The target is a DUF2283 domain-containing protein from Cyanobacteriota.

Target sequence: MKVIYDATKDILQIVFKDAPVEYFSEDRSGVTIDYDADDQIVALEIQAASKLVDNPRAVDHAVMD

Starting antibody Fv, numbered sequentially along each chain: VH: EVQLQESGPGLVKPGGSLSLSCAASGFTLDGFRSSWVRQTPERGLEWVAYISPTDITQYAPSTVKGRFTVSRDNAKNTLYLQMNSLTSEDTAVYYCAAKNGDGGTRFDYWGQGTLVTVSS VL: DIQMTQSPASLSASVGDRVTITCRASENIYDLLAWYQQKPGKSPKLLVYNADDLEEGVPSRFSGSGSGTDFSLTISSLQPEDFATYYCQHHYYRGRTFGSGTKLEIK

Structure prediction before any mutation:
């Protein structure tokens, strides 16, 4: 799983798998969900990420067992 | 002074090709969702193609699939639509549009439209 | 494809009237629907997004409502400048389909 923040475009991307995107959906918050040809999620895209996420340049990752 | 401006009108014979351009000024396209929309009196507004800021493309399925290609040149701040294998059904006014949708701020910019005529 | 059925196709009303136009999706699009106004010779103008959120600069006499498959646009007190064609558009995951439009004529 990759987390990519493009600071020039202010886009935060969370990529679940390396597959071609066939289509996407969008919710009211401006988050898009990218899908492959088999209707499987490929990525999330958050436009204007600095307005939605407190610090898009930092990720805290934890595994809770 | 935000503006989108499509290339001038085009006349093409059936089976031909045409490339439309849409130059943006007053903002940069690379952070925007961009689309091509066309219009006729008979069919009204019809979505044609879409390109995301991350270069994800989507096309209206049955009318343009495999024939049209949308692209963006960030250095020229210009959106393109390559149209191949044109038929009379593709005659329309073509608009480019750009949108920066989010939960807080939204822009909705449209060009003035350009007429494409496919006629023998 | 998601089909958008818009009604009525045309409508005549007087200044000051309340008018309502409707849009129905062939499947659930949640609230992912926009309304556009287009005056003759002009490009479309966004009025409402996410079914009920008014675009900045749009007069408060315009309002949108609905969710799921049934949506409406209401003009609470019709003004002469509201003469236009109105389109709905969904932006749910498979396509960006417009409705066929409603032509509003003011008498």
């Amino acid at each position: 799983m990759k987390v990519i923040y493009d600071a020039t475009k202010d886009i935060l991307q969370i990529v679940f798998k390396d597959a071609p995107v066939e289509y996407f959906s969008e919710d009211r918050s401006g988050v898009t969900i990218d899908y492959d040809a088999d209707d499987q999620i490929v990525a999330l895209e958050i436009q204007a990420a600095s307005k939605l996420v407190d610090n898009p340049r930092a990720v805290d990752h934890a595994v809770m067992d | 002074e935000v503006q989108l401006q499509e290339s001038g009108p085009g006349l093409v014979k059936p089976g031909g090709s045409l490339s439309l351009s849409c130059a943006a000024s007053g903002f940069t396209l690379d952070g925007f969702r961009s689309s091509w929309v066309r219009q006729t009196p008979e069919r009204g507004l019809e979505w044609v193609a879409y390109i995301s800021p991350t270069d994800i493309t989507q096309y209206a399925p049955s009318t343009v699939k495999g024939r049209f290609t949308v692209s963006r040149d960030n250095a020229k701040n210009t959106l393109y639509l390559q149209m191949n294998s044109l038929t009379s059904e593709d005659t329309a006014v073509y608009y480019c549009a750009a949108k920066n949708g989010d939960g807080g701020t939204r822009f909705d910019y449209w060009g003035q439209g350009t007429l494409v005529t496919v006629s023998s | 494809d998601i089909q958008m059925t818009q009604s009525p196709a045309s409508l005549s009303a007087s200044v000051g009237d309340r008018v309502t136009i409707t849009c129905r999706a062939s499947e659930n699009i949640y609230d992912l629907l926009a309304w556009y106004q287009q005056k003759p010779g002009k490009s479309p103008k966004l009025l409402v997004y996410n079914a009920d959120d008014l675009e900045e600069g749009v007069p408060s006499r315009f309002s949108g409502s609905g969710s799921g498959t049934d949506f409406s646009l209401t003009i609470s007190s019709l003004q002469p400048e509201d003469f236009a064609t109105y389109y709905c558009q969904h932006h749910y995951y498979r396509g960006r389909t417009f409705g066929s439009g409603t032509k509003l004529e003011i008498k």

All structures and effects described here come from comparing computed models of the interface, and none has been measured.

The first mutant is heavy-chain R33→K in CDR-H1. The starting design has no reliable docking position, so the arginine has no known partners. The ranking is essentially unchanged, and the start remains the running best. Lysine keeps the positive charge on a shorter side chain, and the placement stays uncertain.

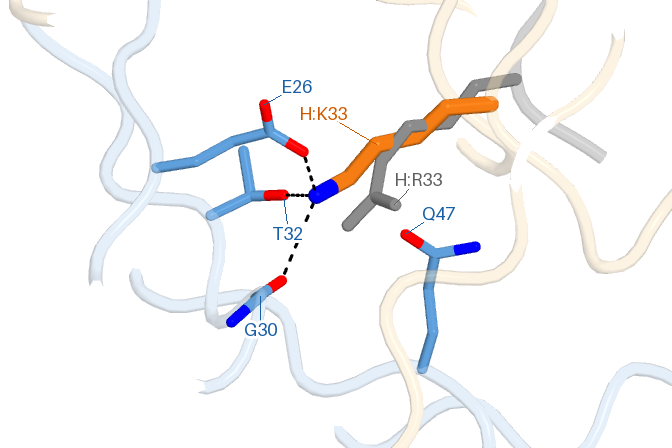
Heavy-chain R33→K with target E26, G30, T32 and Q47; close-ups show the old side chain in gray, the new one in orange and target residues in blue. Each close-up shows one of several predicted models, with close polar atoms joined by dashes; the text goes by what most predictions agree on, which may be fewer bonds.

Light-chain N50→D gives a CDR-L2 residue, also without assignable contacts, a negative charge. This mutant ranks worse and is dropped. Neither version docks convincingly, so contacts cannot explain the difference.

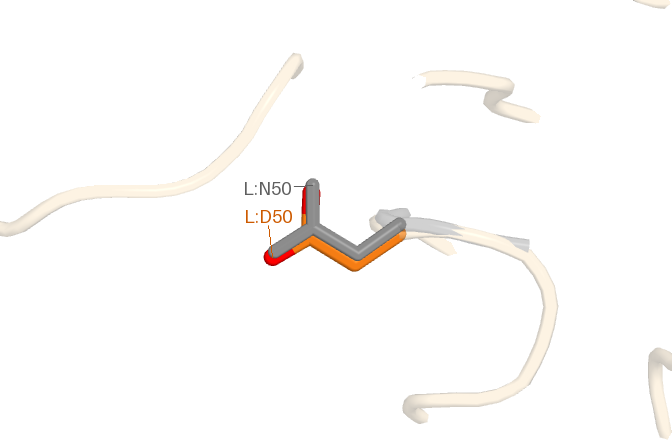
Light-chain N50→D, with the old binder laid onto the new pose and no target residue close enough to draw.

In CDR-L3, light-chain R94→Y trades a charge with no established partner for an aromatic ring. The score hardly moves, the binding mode is still unresolved, and the arginine stays.

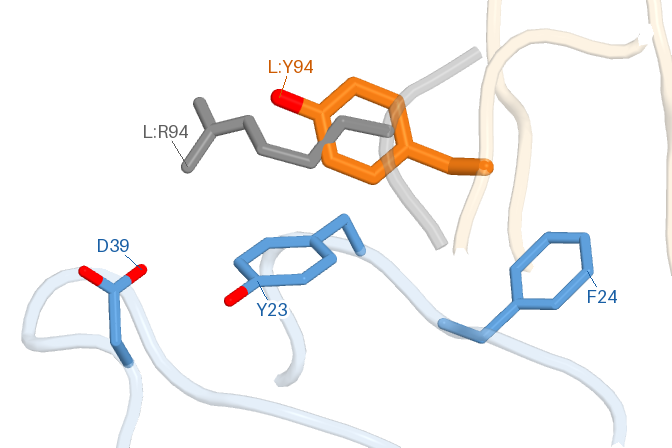
Light-chain R94→Y with target Y23, F24 and D39.

Heavy-chain D102→P replaces a CDR-H3 aspartate whose contacts are likewise unknown. It is computed to be neutral and is not kept. Proline restricts a loop's backbone, but no dependable pose emerges.

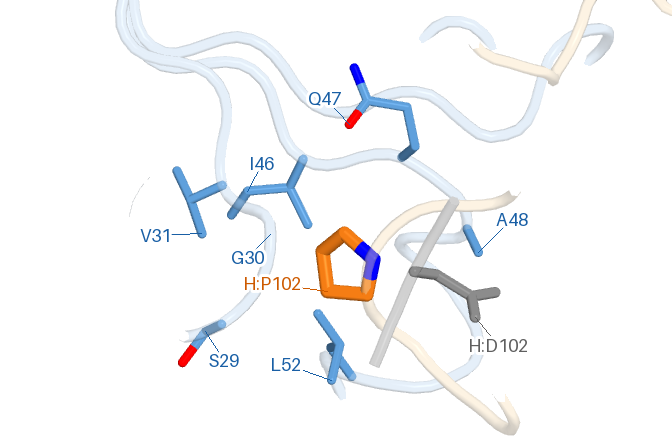
Heavy-chain D102→P with target residues including G30, Q47, A48 and L52.

The next mutant combines heavy-chain G31→N in CDR-H1 with T54→P in CDR-H2, neither position having defined contacts. The pair is inferior by the score and is discarded. The complex remains ill defined, and the loss cannot be assigned to either mutation.

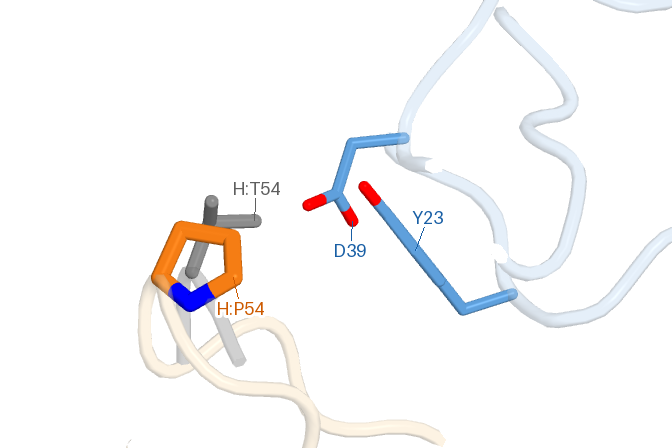
Heavy-chain T54→P with target Y23 and D39, the old binder laid onto the new pose.

Light-chain Y93→K puts a flexible, positive side chain in place of a CDR-L3 tyrosine with no known contacts. The mutation is predicted to boost binding greatly, and this becomes the running best. The antibody now takes a defined position, with a backbone hydrogen bond between light-chain K93 and S25 on a target strand. That bond hardly explains so large an effect, but a positive charge may suit a stretch of target that includes the acidic E22, E26 and D27.

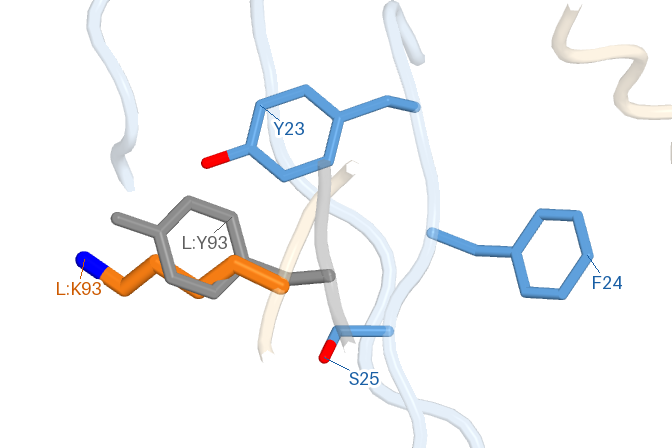
Light-chain Y93→K with target Y23, F24 and S25.

Heavy-chain T57→S removes a methyl group from a CDR-H2 residue that only grazes target E22. The mutant ranks level with the running best and is set aside. The serine has no persistent contact, which suggests that this position contributes little.

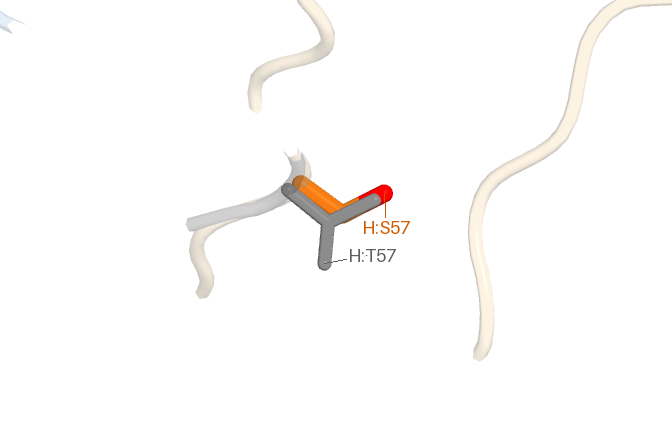
Heavy-chain T57→S, with no target residue near enough to draw.

Light-chain D31→F alters a CDR-L1 aspartate that lies against target R28 and forms a salt bridge with it. The modelled interface deteriorates, so the aspartate is retained. Phenylalanine touches target D27 and R28 but cannot pair with the arginine's charge, a likely reason for the decline. Heavy-chain I56 also loses its packing against target Y23 and D34.

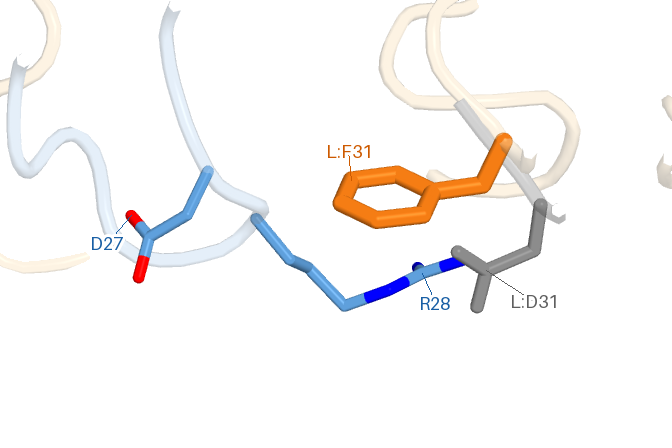
Light-chain D31→F with target D27 and R28.

Next door, light-chain L32→F enlarges a leucine that also rests on target R28. The change is computed to be unfavorable and is not carried forward. The ring only brushes target E26 and D27, while light-chain D31 stops packing on R28 and heavy-chain I56 leaves target Y23 and D34. The extra bulk may disturb the fit around R28 more than new contacts elsewhere can offset.

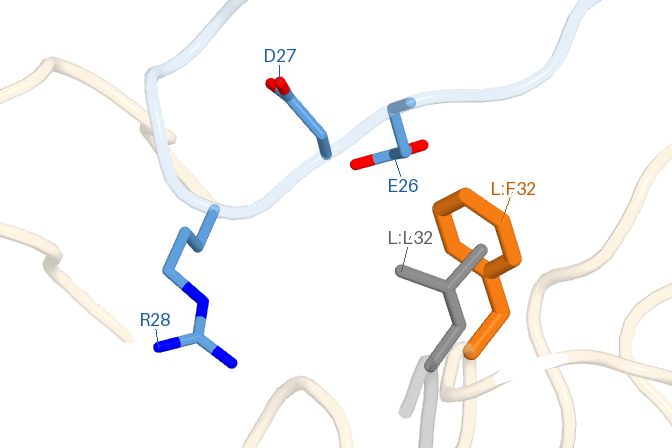
Light-chain L32→F with target E26, D27 and R28.

Heavy-chain P53→A changes a CDR-H2 proline that packs against target I11 and Q47 and has a backbone hydrogen bond to target K9. The score is about the same, and proline stays. Alanine preserves both packing contacts, and although the hydrogen bond disappears, heavy-chain D30 gains a salt bridge to K9. A small nonpolar residue appears sufficient here.

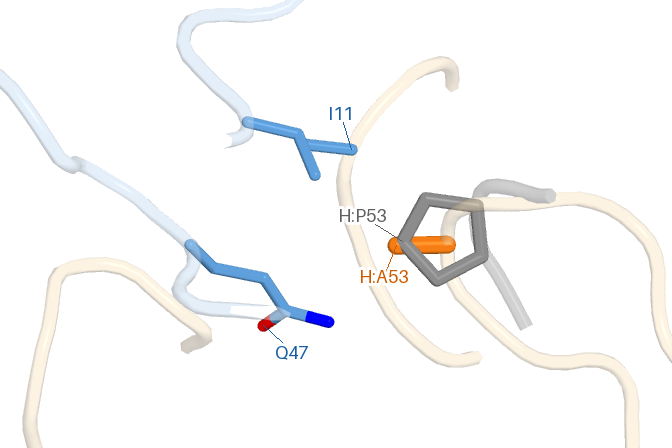
Heavy-chain P53→A with target I11 and Q47.

Heavy-chain G101→Y adds a large ring to CDR-H3, where the glycine makes only glancing contact with target Q47. Predicted binding is little altered, and the running best stands. Tyrosine reaches S29 in a target loop, heavy-chain N100 hydrogen-bonds to Q47, and heavy-chain D102 meets target K51. There is evidently room for the ring, though the added contacts bring no clear gain.

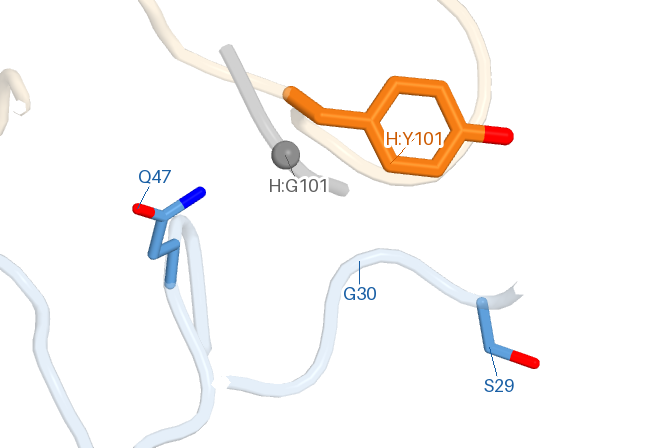
Heavy-chain G101→Y with target S29, G30 and Q47.

Heavy-chain D30→S removes the charge from a CDR-H1 residue lying against target K9. The effect is computed to be negligible, and the mutation is not adopted. Serine makes the same contact, so a negative charge seems dispensable at this spot.

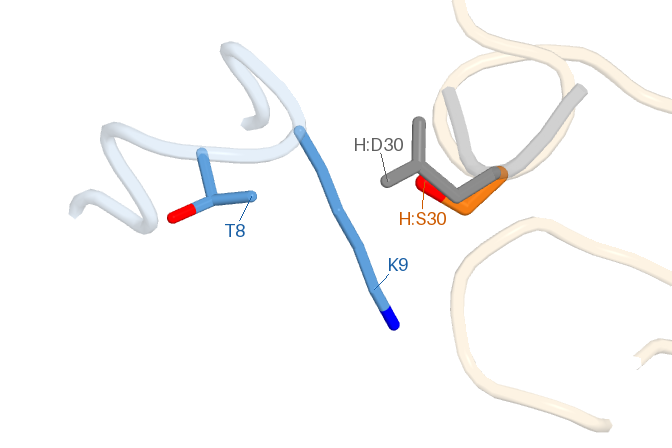
Heavy-chain D30→S with target T8 and K9.

Also in CDR-H1, heavy-chain F32→M replaces a ring that scarcely reaches target Q47. The two designs rank alike, and phenylalanine remains. Methionine is just as peripheral, and the contacts gained and lost elsewhere seem to balance out.

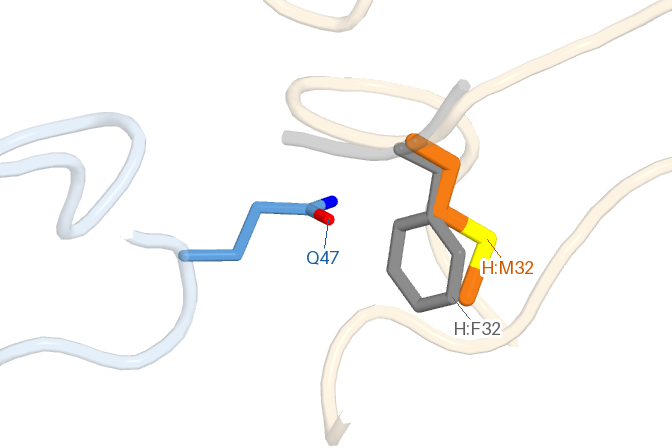
Heavy-chain F32→M with target Q47.

Light-chain N50→F revisits CDR-L2, where the asparagine now packs against target R28 and hydrogen-bonds to its backbone. The mutant is superior by the score and becomes the running best. Phenylalanine spreads across target E26, D27 and R28, and the position still has a backbone hydrogen bond with R28. Broader coverage by an uncharged ring probably helps, whereas the earlier aspartate offered little surface and would be a poor match for two acidic neighbors.

Other contacts shift too. Light-chain Y49 gains a hydrogen bond to target E26, heavy-chain Q58 to the backbone of target E22, and the heavy-chain G101 backbone to target Q47. Heavy-chain R33 loses its hydrogen bonds to target G30, T32 and Q47.

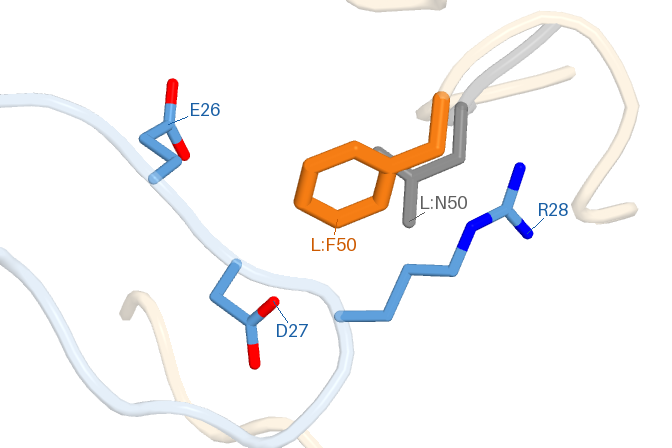
Light-chain N50→F with target E26, D27 and R28, the old binder laid onto the new pose.

Heavy-chain Q58→K replaces the CDR-H2 glutamine that hydrogen-bonds to the backbone of target E22. It is predicted to diminish binding sharply and is rejected. Lysine packs on E22 and even forms a salt bridge with it, but the backbone bond is gone. A neutral amide may fit this strand better than an exposed charge pair does, although the contacts do not account for the size of the drop.

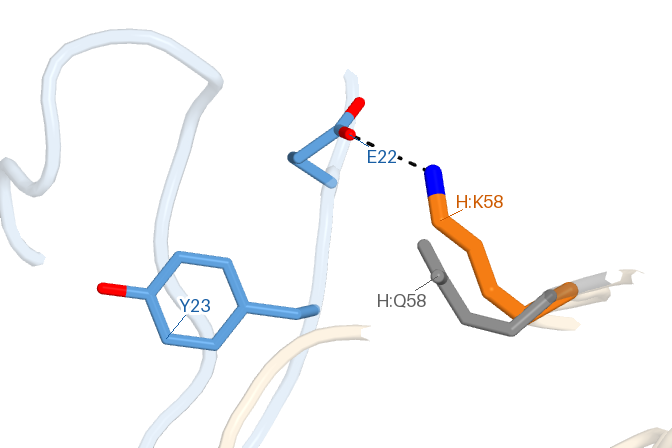
Heavy-chain Q58→K with target E22 and Y23.

Heavy-chain P53→V and N100→L are tried together. The proline sits on target I11 with a backbone hydrogen bond to target K9, and the CDR-H3 asparagine has only a marginal contact with target Q47. The double mutant ranks worse and is abandoned. Valine packs on I11 and Q47 without the bond to K9, leucine finds no stable partner, and heavy-chain G101 loses its backbone bond to Q47. The lost bonds may contribute, though alanine gave up the K9 bond at no net cost, and neither mutation can be singled out.

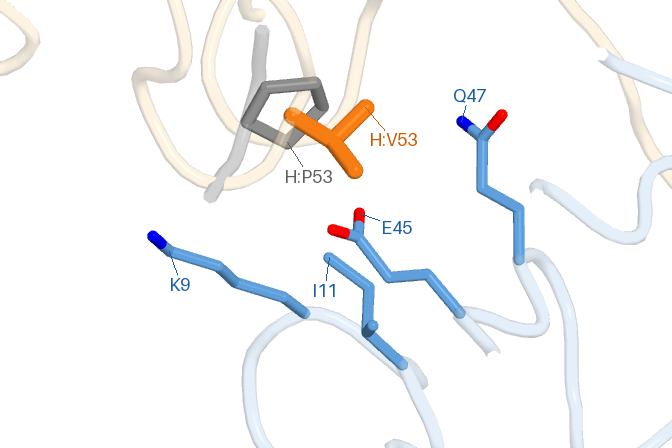
Heavy-chain P53→V with target K9, I11, E45 and Q47.

Another mutant pairs heavy-chain N100→L with G101→Y. In the running best, the asparagine skims target Q47 and the glycine backbone hydrogen-bonds to it. The modelled interface improves, and both mutations enter the running best. Leucine packs against Q47 and tyrosine against target G30, whose lack of a side chain leaves space for a ring. Heavy-chain D102 also reaches K51 on a target helix, and light-chain R94 reaches target E22. The two larger residues may shape CDR-H3 jointly, but the credit cannot be divided: tyrosine alone was neutral in an earlier background, and leucine is never tested alone.

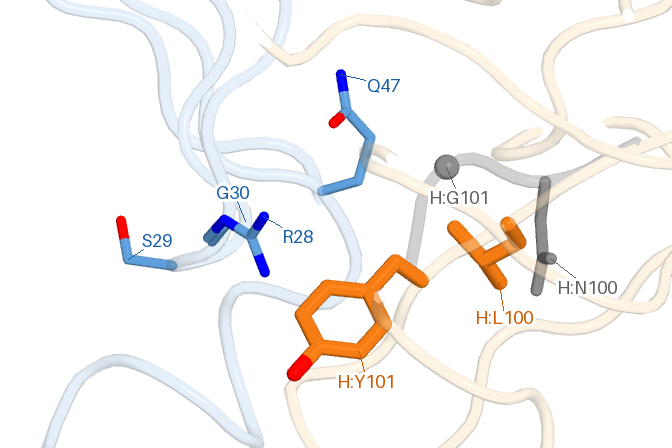
Heavy-chain N100→L and G101→Y with target R28, S29, G30 and Q47.

Heavy-chain R33→K is now tried in this background, where the arginine packs on target F24 and E26, forms a salt bridge with E26 and hydrogen-bonds to target Q47. The mutation is computed to be favorable and is kept. Lysine retains the salt bridge and packing, adds packing on target T32 and Q47, and hydrogen-bonds to T32 instead of Q47. Heavy-chain Y50 and light-chain R96 gain hydrogen bonds to the F24 backbone, and the heavy-chain K99 backbone gains one to Q47, while light-chain H91 loses its bond to E26. The slimmer side chain probably lets the surfaces settle together, a benefit that would not show when the same mutation was made without a defined pose.

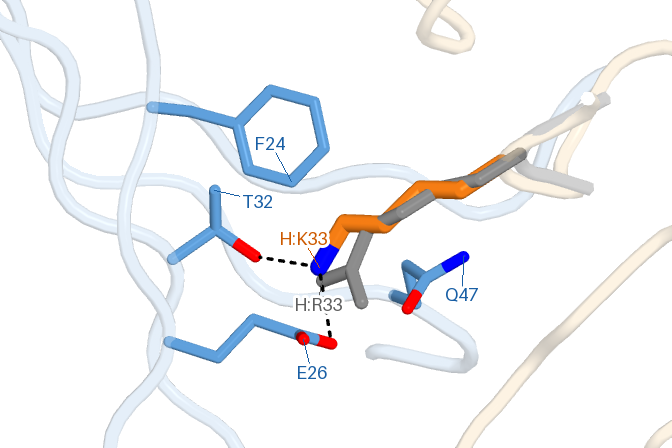
Heavy-chain R33→K with target F24, E26, T32 and Q47.

The best design overall carries heavy-chain R33→K, N100→L and G101→Y with light-chain N50→F and Y93→K. It ranks far better than the start, and its interface is predicted with confidence.

Final sequence: VH: EVQLQESGPGLVKPGGSLSLSCAASGFTLDGFKSSWVRQTPERGLEWVAYISPTDITQYAPSTVKGRFTVSRDNAKNTLYLQMNSLTSEDTAVYYCAAKLYDGGTRFDYWGQGTLVTVSS VL: DIQMTQSPASLSASVGDRVTITCRASENIYDLLAWYQQKPGKSPKLLVYFADDLEEGVPSRFSGSGSGTDFSLTISSLQPEDFATYYCQHHYKRGRTFGSGTKLEIK

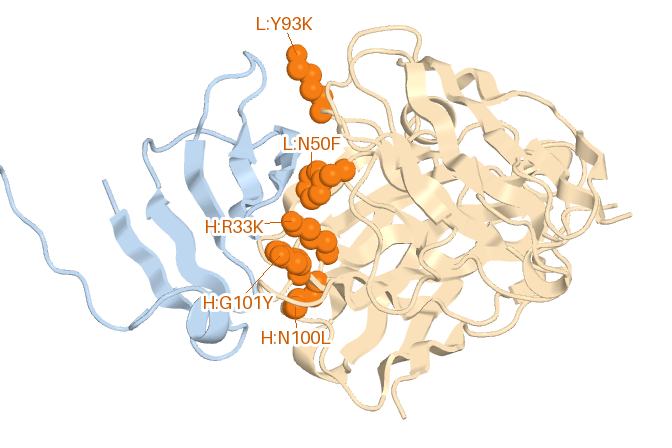
The final complex, with the target in pale blue, the binder in pale orange and side chains that differ from the start as orange spheres.

The predictions favor a binder that follows the target from E22 to G30 and also covers Q47. Around target F24 and E26, they favor lysine at heavy-chain 33, with heavy-chain Y50 and I56 packing on F24. Target E26 to R28 suits an aromatic ring at light-chain 50, flanked by leucine at light-chain 32 and an aspartate at light-chain 31 that pairs with R28. Positive residues in CDR-L3 complement the acidic patch: in the final model, light-chain K93 and R94 both pair with target D39, and R94 also with E22. Heavy-chain L100 and Y101 together cover target Q47 and G30, and glutamine at heavy-chain 58 bonds to the backbone of target E22.

The models disfavor lysine at heavy-chain 58 despite its salt bridge, phenylalanine at light-chain 31 or 32 and, less certainly, aspartate at light-chain 50. Heavy-chain 30, 32 and 57 tolerate the substitutions tried but gain nothing from them.